Substitutions in a minibinder against a TetR/AcrR family protein

The target is a Eubacteriales protein containing a TetR/AcrR family transcriptional regulator C-terminal domain. Its site is mostly helical, with hydrophobic patches among lysines and arginines, and includes a loop near the N-terminus.

Target sequence: MELLSTTHKIKQSLILLCKTAPIEKITVKQLIEFTRISRATFYNYYTNLTEVWQQITNDVLFEMSTLKKEPLVMFSFSDLQLLEQLAQYIKRRQFVIRMLLNKNGDPEFLEKWEQQMKCIILKYLNDKNIYEKKRRDEMSEFLAVATVHKIIKAIFEENSEHILSTLISTKDILSSFSINRMFNHE

Starting binder, 70 residues: MTKAEKIQREALEISIDFLLDIADRRGASAEEIQKLADKFTEEHGGNLSPEYIENHDAARKFVEKFLDQQ

Predicted complex (target, then binder):
Amino acid sequence: MELLSTTHKIKQSLILLCKTAPIEKITVKQLIEFTRISRATFYNYYTNLTEVWQQITNDVLFEMSTLKKEPLVMFSFSDLQLLEQLAQYIKRRQFVIRMLLNKNGDPEFLEKWEQQMKCIILKYLNDKNIYEKKRRDEMSEFLAVATVHKIIKAIFEENSEHILSTLISTKDILSSFSINRMFNHE
Amino acid sequence: MTKAEKIQREALEISIDFLLDIADRRGASAEEIQKLADKFTEEHGGNLSPEYIENHDAARKFVEKFLDQQ
């Protein structure tokens, strides 16, 4: 039985090679030699290294939003268990996340993560009818940027316990909007 | 491939990613990290303990033992 998938081995090798070099300086030859696979095997799965990198990014973003639940359940700040599960997921994928954020990583990853977080928060505000539509957009963007950036700080400072506390803080802020009449205006 | 085997493979892949983070923060080279992943797969890949999925301490001890032997 093959214990690890071929695509996992390819993705891991690219991440490791990108520790010290940008993807533009890495060749398929270097990757297949590092991975110990044939050129034909690589091309069975991918056309180029950029496609590999895009799959790594898309995998992380998808997994954060769904936590691989069966049946599929979108992440929500309404459920404390989901916050705990997201924090644990981020702790376990810290290496990949740091590499995606690194100078040699995916320059679009941060913006995509912020946009994903914004969509999650905006859905919360819409479902609770908090603020008017334009204000919801502004507040969801503000909280998303703050939440993602605080999580990134926790990752890079090796303060993984602060990942969950950041998510809880965002949940508490969102909950306070539902209670406070000052935020429920015409 | 059975559903159980897919779940086990995925759990192994996630556990390896976590080990790589620990090793990288300790300054391990790409080659050392690849060897760490291979050693972990060889020793634990067929029967992955939940502690490597849920617990930083078990993974940290494995990495520290590996790096001390390098």

Every structure and outcome here is a computer prediction, and none is a laboratory measurement. Each variant is made from and compared with the baseline, the best design so far, and its substitutions carry forward only if it becomes the new baseline.

What does E13S/Q34V do? Binder E13, in helix 1, packs against target L4 and H8 and hydrogen-bonds to S5. Binder Q34, in helix 2, lies against target F34 and bonds to its backbone.

Result: The variant is predicted to bind far worse, and no reliable pose emerges. Serine may be too short to replace glutamate, and valine has no side-chain hydrogen-bonding group.

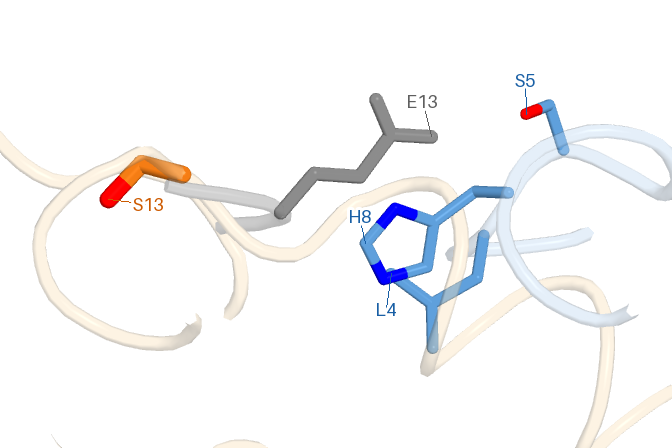
E13S overlaid on the earlier pose near target L4, S5 and H8, with the old side chain gray, the new one orange and target residues blue. Each close-up shows one of several predicted models, with close polar atoms joined by dashes; the text follows the consensus of the predictions, so the two can differ.

How does L20F/D21R fare? In helix 1, L20 rests on target Q12 and F95. D21 contacts target Q94 and F95, bonding to the F95 backbone, and forms a salt bridge with R98.

Result: Predicted affinity decreases sharply, leaving the binder's placement uncertain. Arginine facing target R98 would turn attraction into repulsion, and the larger phenylalanine may add crowding.

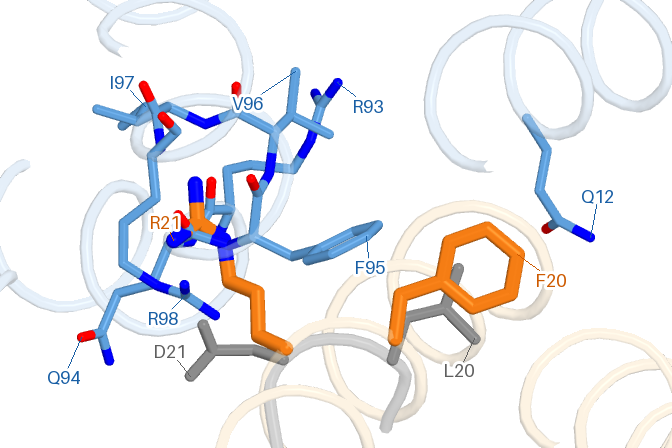
L20F/D21R overlaid on the earlier pose near target Q12, Q94, F95 and R98.

What happens with K3Y/E13L? Binder K3, early in helix 1, only grazes target E70, while E13 has its contacts with target L4, S5 and H8.

Result: This pair ranks far worse and yields no dependable complex. Leucine, like serine, removes the carboxylate at 13, a plausible shared cause, though neither is tested alone.

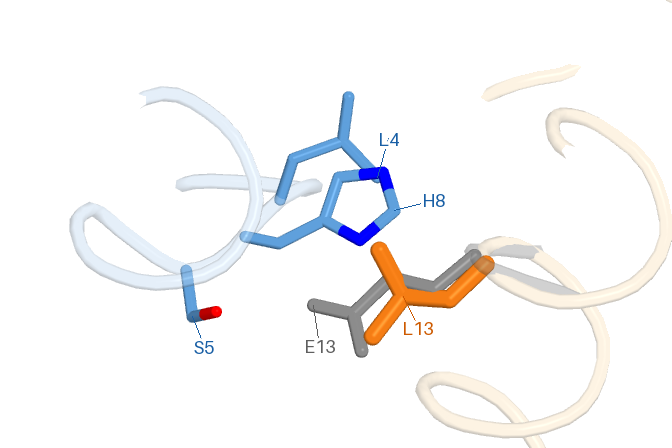
E13L overlaid on the earlier pose near target L4, S5 and H8.

What about R9I/I14L? In helix 1, R9 hydrogen-bonds to the backbone of target E2 and lies along L4 and S5. I14 leans on target R92.

Result: The variant greatly underperforms in silico, with no settled binding position. Isoleucine at 9 may lack the reach and polar tip to hold the target's N-terminal loop, though the shape change at 14 could also matter.

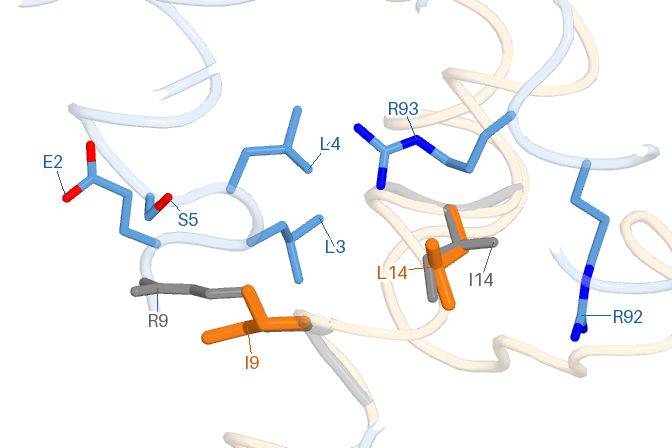
R9I/I14L overlaid on the earlier pose near target E2, L4, S5 and R92.

How does D24Y/G45L compare? D24, in helix 1, forms salt bridges with target K19 and R98 and touches F95. G45, in a binder loop, brushes target L3.

Result: It is predicted to bind much more weakly, and its pose is unresolved. Tyrosine cannot balance those positive charges, and the loop may need glycine's flexibility.

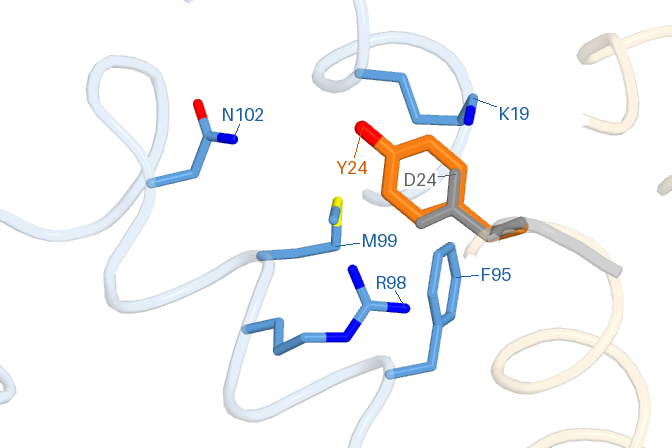
D24Y overlaid on the earlier pose near target K19, F95 and R98.

What comes of R9I/L12F? Binder R9 bonds to the target E2 backbone, and L12, a turn further along helix 1, nestles against target L3 and L4.

Result: The ranking is far worse, without a trustworthy pose. R9I's recurrence casts suspicion on it, but phenylalanine may also fit poorly between the target's leucines.

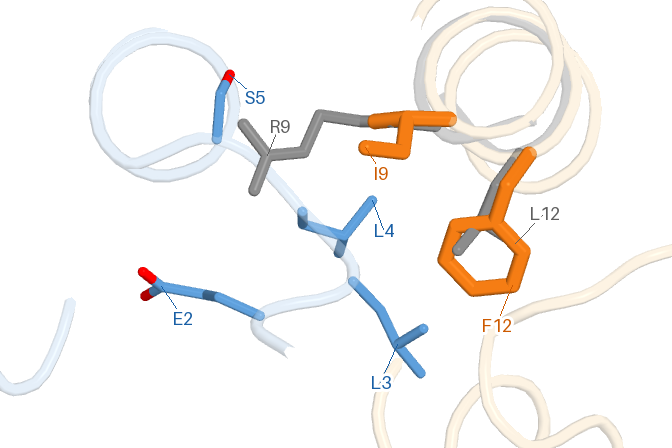
R9I/L12F overlaid on the earlier pose near target E2, L3, L4 and S5.

What does L12Y/A28V do? Binder L12 makes hydrophobic contact with target L3 and L4. A28, in the loop after helix 1, just reaches target K19.

Result: Predicted affinity decreases steeply, and the binder cannot be placed with confidence. Leucine may match this patch better than either aromatic ring does, although A28V could contribute.

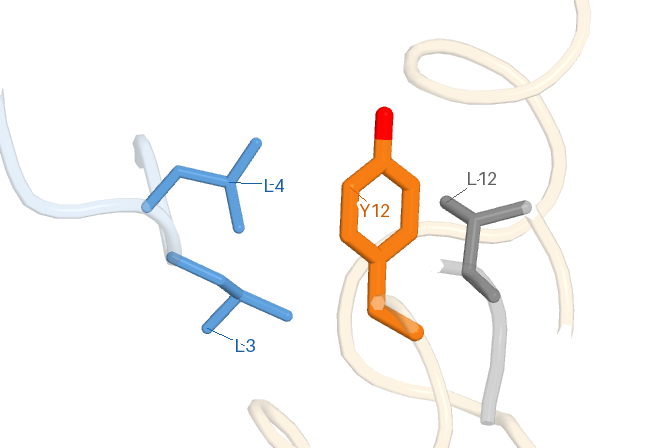
L12Y near target L3 and L4.

How does E10M/A28F fare? E10, in helix 1, forms a salt bridge with target K68, while A28 sits at the fringe of target K19.

Result: The variant is predicted to bind far worse. M10 packs against target K69, and F28 finds no lasting partner. Binder L20 and D24 gain packing on target L16 and K19, respectively, but I14 leaves target R92 and D21 stops packing against Q94 and F95. Losing the K68 salt bridge may let the helix shift.

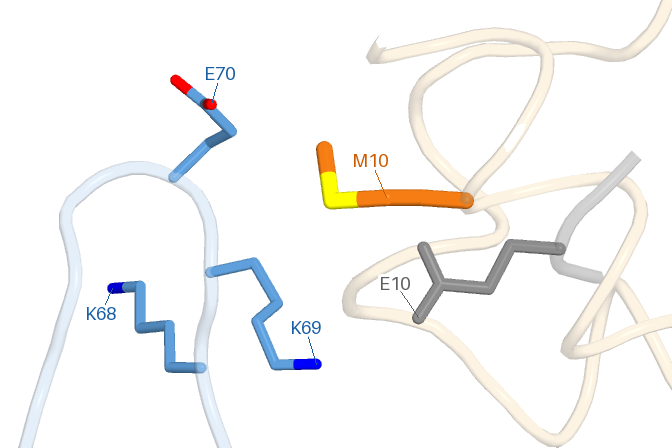
E10M near target K68, K69 and E70.

What happens with F18A/Q34L? F18, in helix 1, packs against target K91 and R92 and shares a backbone hydrogen bond with R92. Binder Q34 bonds to the backbone of target F34.

Result: This pair underperforms heavily in silico and has no clear pose. Leucine, like valine, cannot make the glutamine's hydrogen bond, a possible cause that is not separated here from losing the ring at 18.

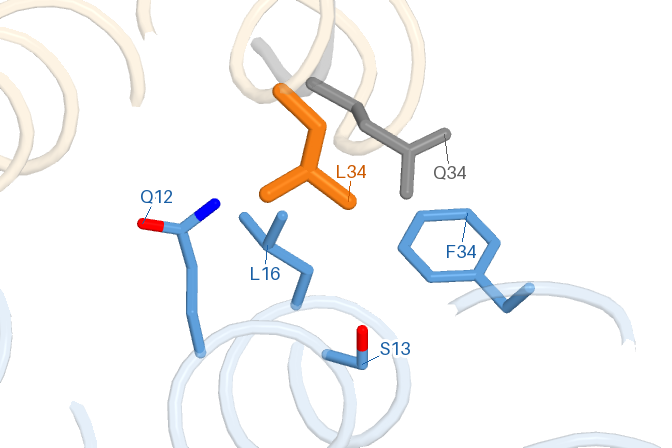
Q34L overlaid on the earlier pose near target Q12, S13, L16 and F34.

What about D24N/I33A? Binder D24 pairs with target K19 and R98, and I33, in helix 2, covers target L16 and K19.

Result: Binding is predicted to be much weaker, with the arrangement left uncertain. Asparagine keeps aspartate's size but not its charge, and alanine probably leaves a gap over target L16.

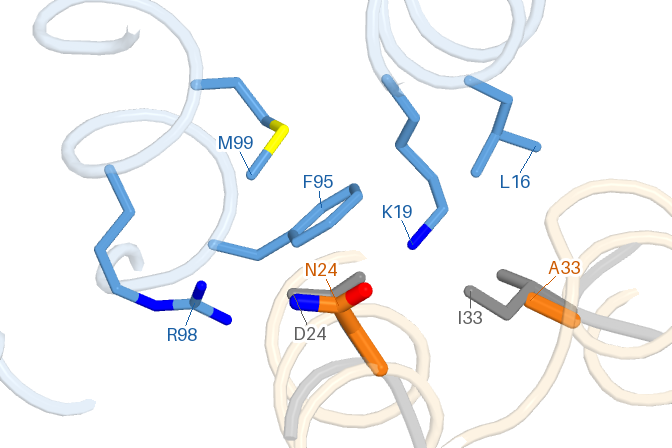
D24N/I33A overlaid on the earlier pose near target L16, K19, F95 and R98.

How does L12Q/D17G compare? Binder L12 rests on target L3 and L4. D17, midway along helix 1, packs against target R93 and forms a salt bridge with it.

Result: It ranks far worse, and no convincing complex forms. Polar glutamine likely suits the leucine patch poorly, while glycine removes the salt bridge and may loosen the helix.

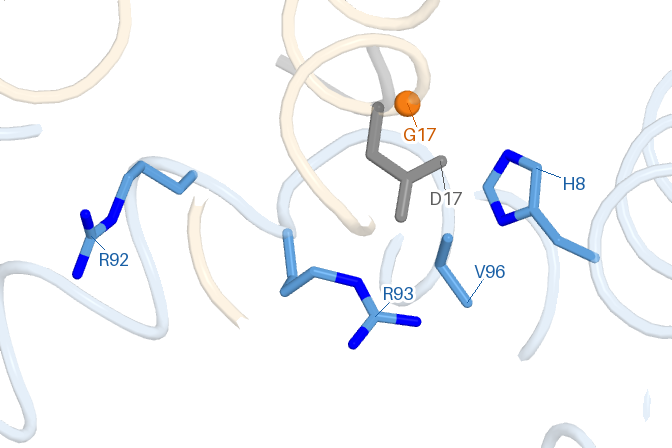
D17G overlaid on the earlier pose near target H8, R92 and R93.

What comes of F18N/H56G? Binder F18 lies against target K91 and R92, and H56, in helix 4, also touches K91.

Result: The variant outperforms the starting design in silico and becomes the baseline. Neither new residue keeps a steady target contact, so the contacts do not explain the gain. Removing bulk near target K91 might ease the fit, but neither substitution can be credited alone.

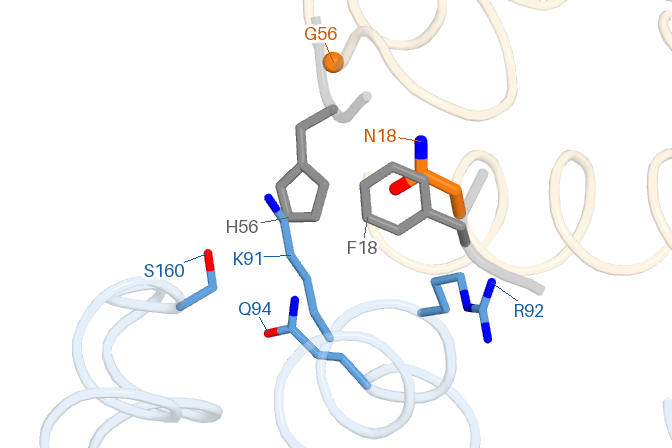
F18N/H56G near target K91, R92 and Q94.

What does R9Y/A28Y do? Binder R9 lies along target L4 and S5 and bonds to the E2 backbone, while loop residue A28 skims target K19.

Result: Predicted affinity increases, and both tyrosines join F18N/H56G in the new baseline. Y9 packs against target L3 and L4 and hydrogen-bonds to the side chain and backbone of S5. Y28 makes a backbone hydrogen bond to target K19. Binder D17 gains a salt bridge with target R92 and A30 gains packing on target F34, while binder E5 and D38 lose target M1 and R36, respectively. Tyrosine at 9 plausibly offers hydrophobic surface plus the polar tip isoleucine lacks, though Y28 may share the credit.

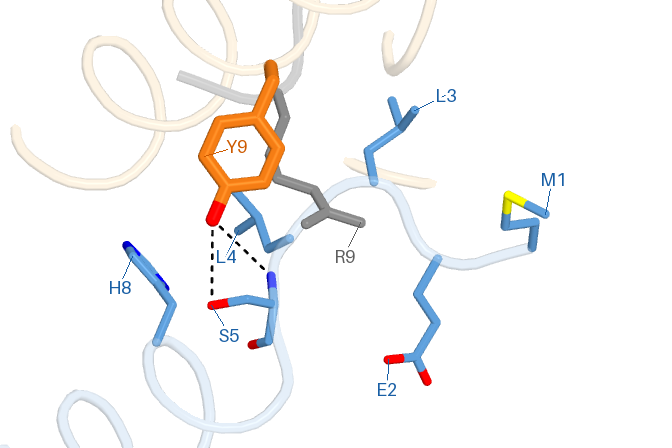
R9Y near target L3, L4, S5 and H8.

How does N18A/E31Y fare? Binder N18 has only glancing contact with target R92, as does E31, in helix 2, with target F34.

Result: Predicted affinity is about the same, so the baseline stays. A18 has no steady contact, Y31 remains peripheral, and binder R25 loses a salt bridge with target E158. Both positions seem tolerant, which points toward Q34L as the trouble in F18A/Q34L, albeit in a different background.

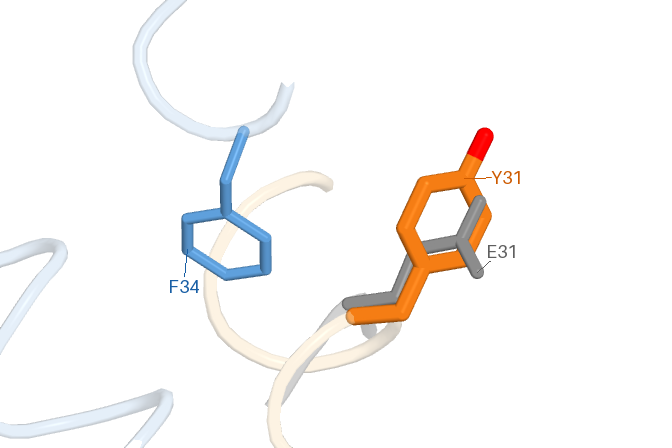
E31Y near target F34.

What happens with D17E/S29K? Binder D17 now forms salt bridges with both target R92 and R93. S29, in the loop before helix 2, grazes target K19.

Result: The variant is predicted to bind far worse. E17 keeps both salt bridges but comes close to the negative target E63, and K29 stays at the edge of target K19. Binder Y9 loses its bonds to target S5, and D21 its packing on target Q94. The longer acid may displace helix 1, and the added lysine may repel K19.

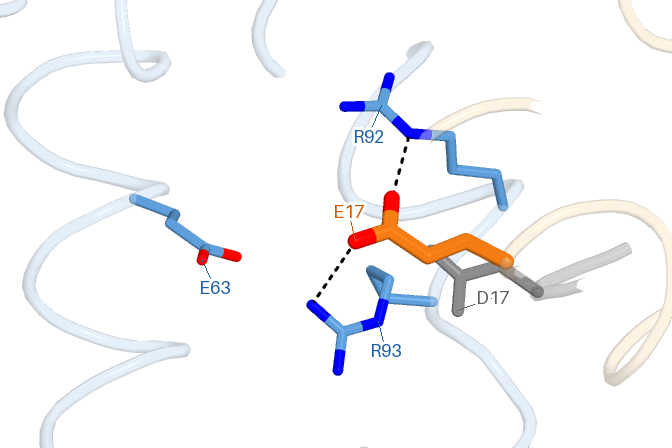
D17E near target E63, R92 and R93.

What about D17Q/I33L? Binder D17 engages target R92 and R93, while I33 packs against target L16 and K19.

Result: It ranks far worse than the baseline, with no reliable pose. Glutamine is longer than aspartate and uncharged. Together with the glycine and glutamate variants, this suggests that 17 needs a short acid, though leucine at 33 may also disturb packing.

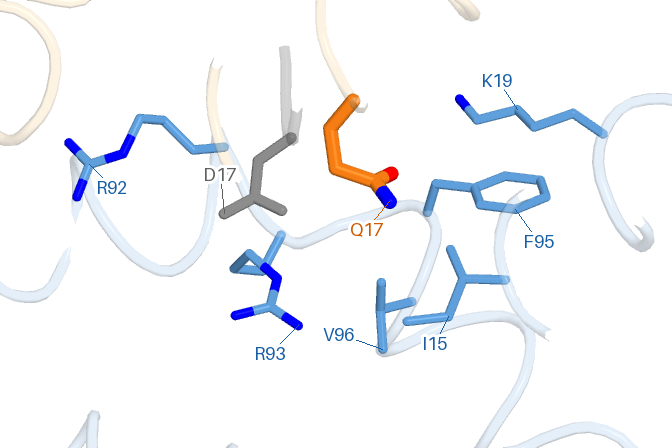
D17Q overlaid on the earlier pose near target K19, R92, R93 and F95.

The best design overall is F18N/H56G/R9Y/A28Y, which ranks far better than the start and has a confidently predicted interface.

Final binder: MTKAEKIQYEALEISIDNLLDIADRRGYSAEEIQKLADKFTEEHGGNLSPEYIENGDAARKFVEKFLDQQ

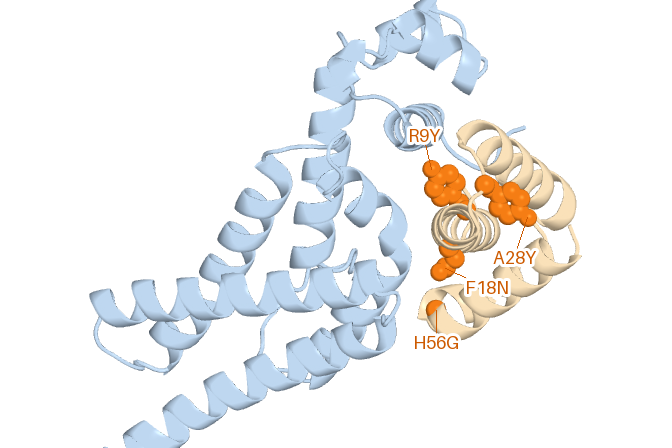
The final complex, with the target pale blue, the binder pale orange and side chains that differ from the start as orange spheres.

What does this target want from a binder? Since all substitutions come in pairs, preferences at single positions are inferences. The predictions favor acids along helix 1: aspartate at 17 for target R92 and R93, at 21 for R98, and at 24 for K19 and R98. They also favor keeping the glutamates at 10 and 13, the latter pairing with target K68 in the final model. There, binder R25 also engages target Q94, I155 and E158, and binder D57 pairs with target K91.

For the target's N-terminal loop, the predictions favor tyrosine at 9 and leucine at 12. Binder I14 packs against target R92, while L20, A30 and I33 cover the hydrophobic surface around target L16, F34 and F95. Glutamine at 34 supplies hydrogen bonds to target Q12, S13 and the F34 backbone, and tyrosine at 28 sits by target K19. Small residues appear to suffice at 18 and 56. The predictions argue against neutralizing or reversing the interface acids, lengthening the acid at 17, putting aromatic or polar residues at 12, and using purely aliphatic side chains at 9 or 34.